# A nanobody against the Clp protease proteolytic subunit

The target is the proteolytic subunit of an ATP-dependent Clp protease from Hyphomicrobiales, or possibly one domain of it.

Target sequence: MDELPPYVISGDRGGRVIERVNTALDVADSGRLVRIEGLCASACTVYLALTRVNRVCLGPGAVLAFHQTTDIKTGKTNPKANRIVLSLYPASVQNWIKARGGLTAKLLVMDFAEARKHVRVCP

Starting nanobody: QVQLVESGGGSVQAGGSLRLSCAASGSTDDIIIMGWFRQAPGKEREGVAALNLFINRTYYANSVKGRFTVSLDNAKNTVYLQMNSLKPEDTALYYCAALENFTPYALRPDEYDYWGQGTQVTVSA

Modelled complex:
Amino acid sequence: MDELPPYVISGDRGGRVIERVNTALDVADSGRLVRIEGLCASACTVYLALTRVNRVCLGPGAVLAFHQTTDIKTGKTNPKANRIVLSLYPASVQNWIKARGGLTAKLLVMDFAEARKHVRVCP
Amino acid sequence: QVQLVESGGGSVQAGGSLRLSCAASGSTDDIIIMGWFRQAPGKEREGVAALNLFINRTYYANSVKGRFTVSLDNAKNTVYLQMNSLKPEDTALYYCAALENFTPYALRPDEYDYWGQGTQVTVSA
């Protein structure tokens, strides 16, 4: 029985956090490997939650970009959602983000050289 | 601190139904997942069903899929376990649990922060 093909991220600028968390969990449930091979920004970074189940890996082109969430209705930051999103990341990524001021409106960028210290490289 | 109180347990014949309730009180704003677990005599505690409150996602043990349903009454901070088509092997002490973090392992007992005292469910042949 053939496995489902990898779920490849080559450029993802984010979107709705709740929708993306559910997609990540669906991908993990299917047994698919998430391969981050390019830009993964904003809501895309919730795929790092799949580190705990060994269902995410990095290609050499990977770039991770983090920032705060905002309420769709108000446009303002949502502290509860930011706390939940931060908790999805590996502990070392959480620490890296906290050392740089946490999740804010400023984009924190982790290139491949840094990202591979926190997430395994794809086979 | 979170307090969890289960209710709704009891005795029922095989094929019957029960609805368990878990009322959460205290500092409940940070709860992300609520789960139902059970422990039969001589067995390890096992996950039965869980609900992620942030994304409204449900989880079920294979042994209960199609028979049990987990749901939320957000106004009352109460999670329910509707148990239908009950079997003698469902006999156990049922526990409610709460977690203030995310996990892909929503049915693992060692993930959870807070636990209720349990309510007994007994299913006779």

The site is helical. It combines hydrophobic residues (Val17, Ile18, Val21, Leu25, Val53, Ile84, Leu88) with polar Asn22 and Ser87, acidic Asp26 and Asp29, and basic Arg52, Lys80 and Arg83.

All structures here are computed, and every statement about binding is a prediction from a modeled interface, not a measurement. Numbering runs sequentially along each chain, without an antibody scheme. Each mutant is made from and compared with the template, the best design so far.

## Ile55Arg and Tyr105Asp

What happens when Ile55Arg in CDR2 and Tyr105Asp in CDR3 introduce two charges?

Prediction: The pair is predicted to diminish binding sharply. In the template, Ile55 rests against the target's Ile18, Val21 and Asn22, and Tyr105 against its Val53. The mutant cannot be placed reliably. Charges probably suit these largely nonpolar surfaces poorly, though either mutation could be responsible.

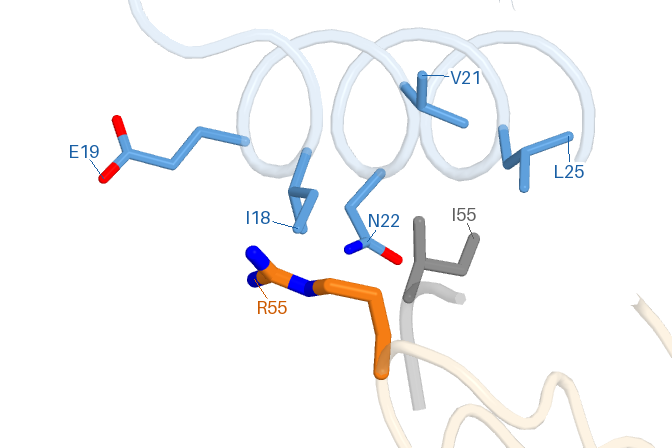
Ile55Arg overlaid on the template's pose, with the old side chain gray, the new one orange, and target residues including Ile18, Val21 and Asn22 blue. These views use one predicted model apiece and draw its polar contacts as dashes; a bond that most other predictions lack is treated as absent in the text.

## Arg57Asn

How does Arg57Asn, a shorter, neutral residue in CDR2, fare?

Prediction: It is a far poorer predicted binder. Arg57 forms salt bridges with the target's Asp26 and Asp29, hydrogen-bonds to Asn22 and lies against Leu25. With asparagine, no dependable pose emerges, plausibly because it lacks both the charge and the reach for this network.

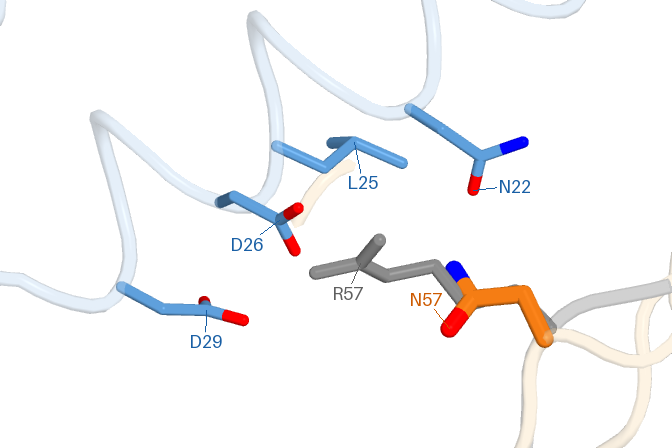
Arg57Asn overlaid on the template's pose, beside the target's Asn22, Leu25, Asp26 and Asp29.

## Ile55Tyr and Arg57Lys

What follows from Ile55Tyr and Arg57Lys, which add a ring to CDR2 and keep its charge?

Prediction: The calculation strongly disfavors this mutant, and its pose is uncertain. Tyrosine may crowd the target's Ile18 and Val21, while lysine lacks the broad guanidinium group with which Arg57 engages both aspartates. The two effects cannot be separated.

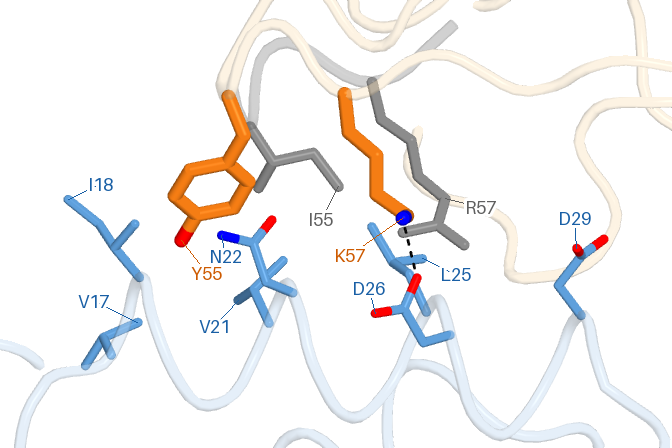
Ile55Tyr and Arg57Lys with target residues including Ile18, Val21, Asp26 and Asp29.

## Ile55Leu

What does Ile55Leu, a swap between isomers in CDR2, do?

Prediction: It is predicted to weaken binding. Leucine still touches the target's Ile18 and Val21 but loses Asn22. Elsewhere, the binder's Glu100 gains a backbone hydrogen bond with Arg83 and its Tyr105 reaches Arg52, without offsetting the loss. Side-chain shape seems to matter here as well as hydrophobicity.

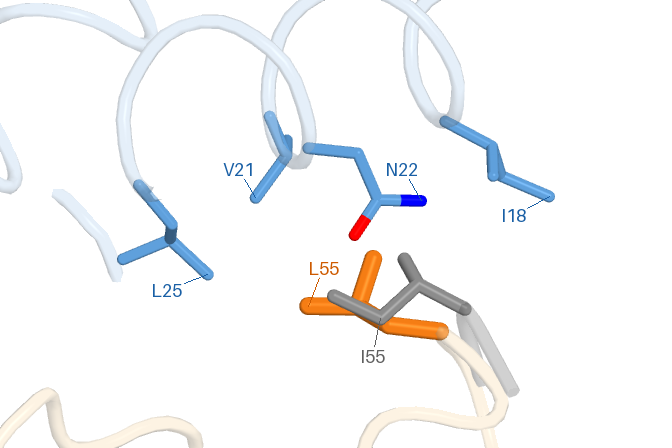
Ile55Leu beside the target's Ile18, Val21, Asn22 and Leu25.

## Tyr105Leu

How does Tyr105Leu, from aromatic to aliphatic in CDR3, compare?

Prediction: It is predicted to strengthen binding and becomes the template. Leucine keeps tyrosine's contact with the target's Val53. Along the loop, Glu100 forms a backbone hydrogen bond with the target's Arg83, Asn101 settles against Ser87, and Phe102 makes a backbone hydrogen bond with that serine. The smaller side chain may let CDR3 seat more closely.

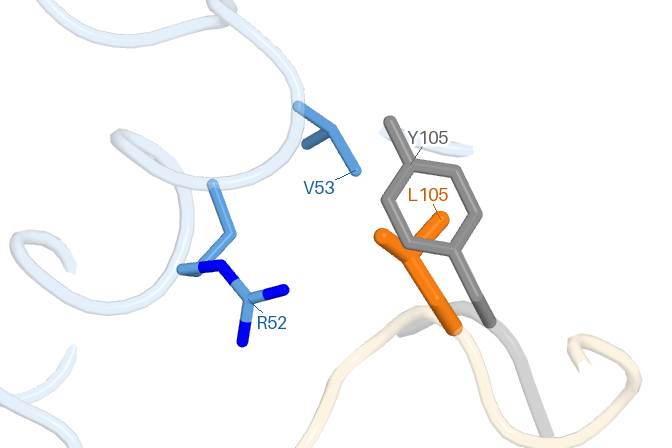
Tyr105Leu beside the target's Arg52 and Val53.

## Ile55Met and Glu111Gln

What results from Ile55Met in CDR2 together with Glu111Gln in CDR3?

Prediction: The mutant comes out far behind in the prediction, with no trustworthy pose. In the template, Ile55 has a backbone hydrogen bond with the target's Asn22 as well as its packing, and Glu111 forms a salt bridge with Arg52. Flexible methionine may fit less snugly, and neutral glutamine cannot keep the bridge. Either could explain the result.

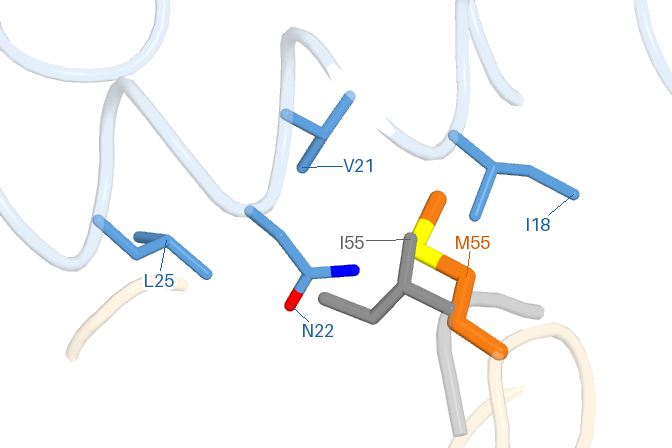
Ile55Met overlaid on the template's pose, beside the target's Ile18, Val21, Asn22 and Leu25.

## Arg57Ser and Leu105Met

Where do Arg57Ser in CDR2 and Leu105Met in CDR3 leave the design?

Prediction: Together they are predicted to weaken binding greatly. The model finds no convincing placement, so methionine's fit against the target's Val53 is unknown. Serine is the likelier cause, since it cannot form salt bridges with Asp26 and Asp29, and replacing Arg57 alone has already proved costly in the calculation.

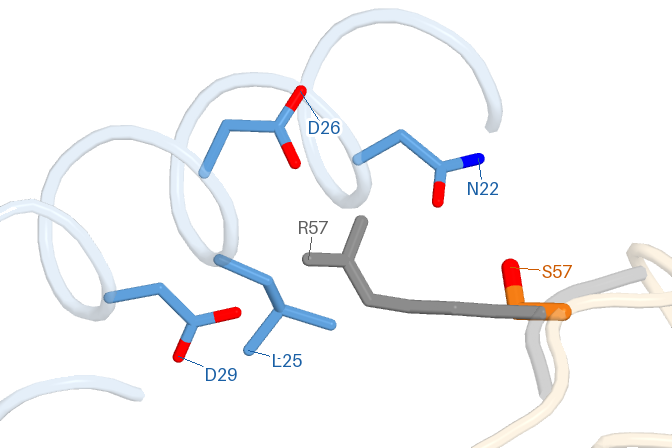
Arg57Ser overlaid on the template's pose, beside the target's Asn22, Leu25, Asp26 and Asp29.

## Phe54Leu and Leu105Phe

What if Phe54Leu and Leu105Phe trade side chains between CDR2 and CDR3?

Prediction: The exchange is heavily disfavored by the calculation. Phe54 touches the target's Val17, Ile18, Ala81 and Ile84, whereas leucine reaches only Ile84. Phe105 adds Arg52 to the Val53 contact. The binder's Asp30 gains a salt bridge with Lys80 but loses contacts with Arg83, and its Asn101 trades packing on Ser87 for a hydrogen bond. An underfilled hydrophobic patch is a plausible cause, though the ring at 105 may contribute.

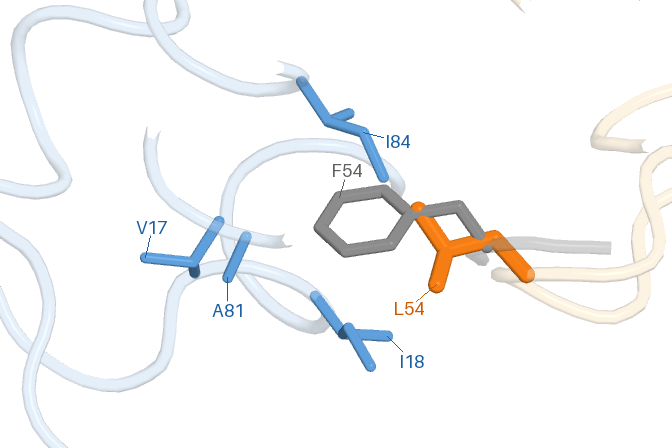
Phe54Leu beside the target's Val17, Ile18, Ala81 and Ile84.

## Ile32Val and Phe54Trp

How do a smaller residue in CDR1, Ile32Val, and a larger one in CDR2, Phe54Trp, combine?

Prediction: The mutant is a better predicted binder, and both mutations enter the template. Valine retains the contact with the target's Ile84. Tryptophan gives up Ala81, keeps Val17, Ile18 and Ile84, and adds Val21, Val85 and Leu88. Its broader ring probably covers this nonpolar surface more fully, but neither mutation is tested alone.

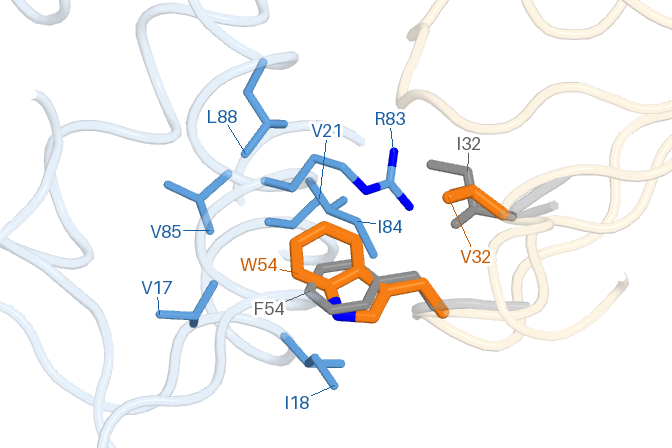
Ile32Val and Phe54Trp with target residues including Val17, Ile18, Val21, Ile84, Val85 and Leu88.

## Thr103Val and Leu105Tyr

What is the effect of Thr103Val and Leu105Tyr, both in CDR3?

Prediction: They are predicted to diminish binding substantially. Position 103 only grazes the target's Arg52, whether as threonine or valine. Leu105 now touches both Arg52 and Val53, but tyrosine keeps only Val53, and the binder's Trp54 loses Leu88. This fits the earlier preference for leucine, although removing the threonine hydroxyl may also matter.

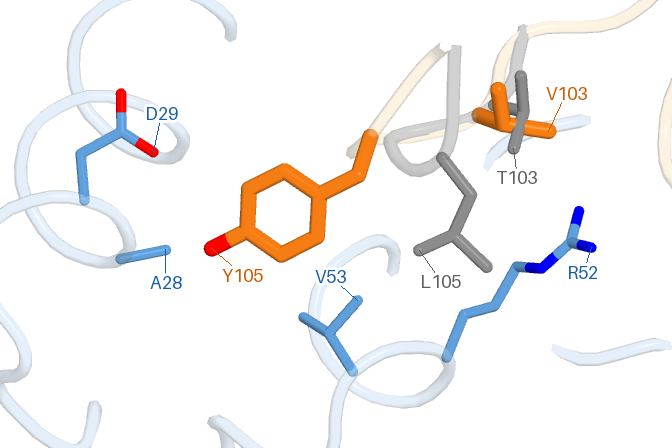
Thr103Val and Leu105Tyr with the target's Ala28, Asp29, Arg52 and Val53.

## Ile55Leu and Pro104Thr

How does Ile55Leu in CDR2 behave alongside Pro104Thr in CDR3?

Prediction: This is a much poorer predicted binder, with an unresolved pose. Leucine at 55 is already disfavored alone in an earlier template. Pro104 sits against the target's Arg52 and Val53, and exchanging its rigid ring for polar threonine may also loosen the loop.

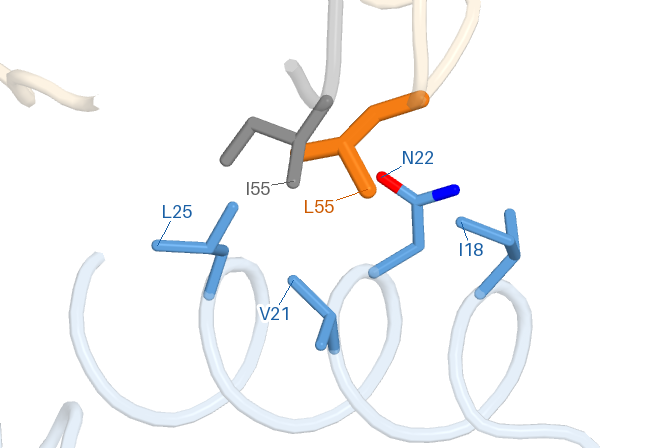
Ile55Leu with the target's Ile18, Val21, Asn22 and Leu25.

## Glu100Val and Asn101Lys

What comes of Glu100Val and Asn101Lys, which remove an acid from CDR3 and add a base?

Prediction: The pair comes out ahead in the prediction and is carried into the template. Glu100 and Asn101 both hydrogen-bond with the target's Arg83, and Asn101 also leans on Ser87. In the mutant, Val100 has no stable target contact and Lys101 merely brushes Ser87. The contacts do not explain the gain, and neither mutation can be credited alone.

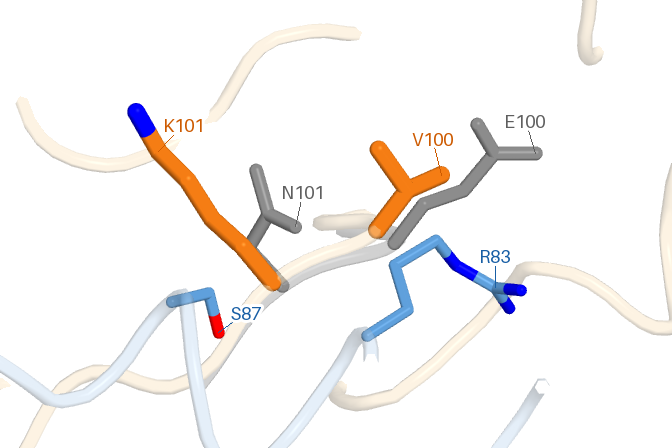
Glu100Val and Asn101Lys near the target's Arg83 and Ser87.

## Arg57Lys and Leu105Met

How do two conservative mutations, Arg57Lys in CDR2 and Leu105Met in CDR3, fare?

Prediction: The calculation disfavors them by a wide margin. Lysine still lies against the target's Leu25 but loses both aspartate salt bridges and the hydrogen bond to Asn22. The binder's Ile55 loses its bond with Asn22 too. Met105 preserves the Arg52 and Val53 contacts, so suspicion falls on position 57, where positive charge alone appears insufficient.

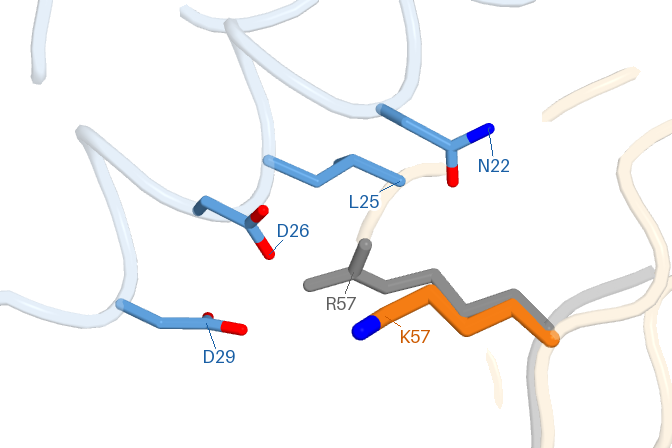
Arg57Lys beside the target's Asn22, Leu25, Asp26 and Asp29.

## Lys101Thr and Pro104Ile

What happens when Lys101Thr and Pro104Ile put two branched residues into CDR3?

Prediction: The mutant comes out behind in the prediction. Thr101 sits closer against the target's Ser87, and Ile104 adds Leu25, Ala49 and Leu50 to proline's contacts. However, the binder's Phe102 loses Leu25 and Ala49 while gaining Ile84, and its Leu105 loses Val53. Isoleucine seems to compete with its neighbors for the same surface, though threonine's share is unknown.

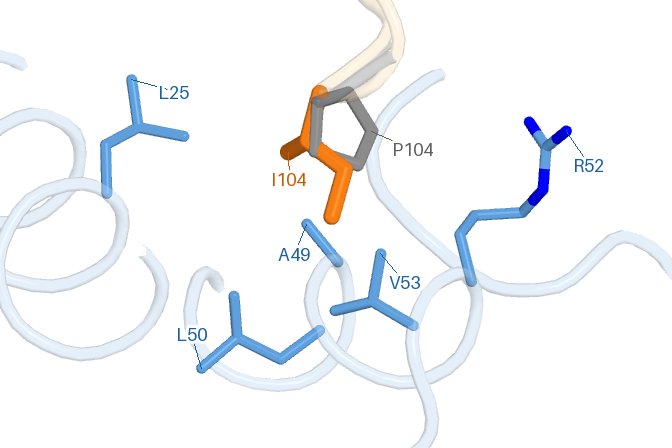
Pro104Ile beside the target's Leu25, Ala49, Leu50, Arg52 and Val53.

## Asp30Asn and Pro104Phe

What do Asp30Asn in CDR1 and Pro104Phe in CDR3 do together?

Prediction: They are predicted to weaken binding markedly. Asn30 cannot keep the salt bridge with the target's Arg83 and hardly reaches it. Phe104 keeps Val53 and gains Leu25, Ala28 and Leu50, but leaves Arg52. The binder's Phe102 trades Ala49 for Ile84, and its Ile55 loses the hydrogen bond with Asn22. Lost charge and added bulk may both contribute.

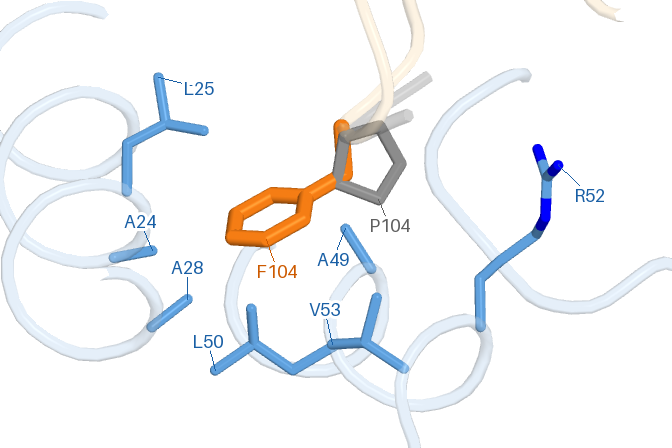
Pro104Phe with target residues including Leu25, Ala28, Leu50, Arg52 and Val53.

## The resulting design

The best design carries Ile32Val, Phe54Trp, Glu100Val, Asn101Lys and Tyr105Leu. It is a far better predicted binder than the start, and its interface is modeled with confidence.

Final sequence: QVQLVESGGGSVQAGGSLRLSCAASGSTDDIVIMGWFRQAPGKEREGVAALNLWINRTYYANSVKGRFTVSLDNAKNTVYLQMNSLKPEDTALYYCAALVKFTPLALRPDEYDYWGQGTQVTVSA

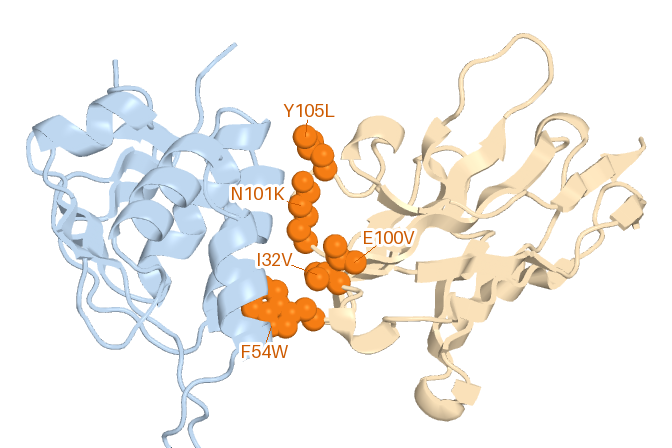
The final complex, with the target pale blue, the binder pale orange, and side chains that differ from the start as orange spheres.

## What this target wants from a binder

The predictions favor a hydrophobic center in which the binder's Trp54 spans the target's Val17, Ile18, Val21, Ile84, Val85 and Leu88. The binder's Val32, Ile55 and Phe102 fill in around it, while its compact Pro104 and Leu105 cover the target's Arg52 and Val53.

Around this center, the favored design pairs charges. The clearest case is the binder's Arg57, which bridges the target's Asp26 and Asp29. The binder's Asp30 and Glu111 meet Arg83 and Arg52, although neither is tested alone. Positions 100 and 101 appear to need little direct contact.

The calculation argues against replacing Arg57, even with lysine, or Ile55, even with leucine, and against an aromatic ring at 105. On the weaker evidence of paired mutations, it also discourages shrinking position 54, replacing Pro104, and neutralizing Asp30 or Glu111.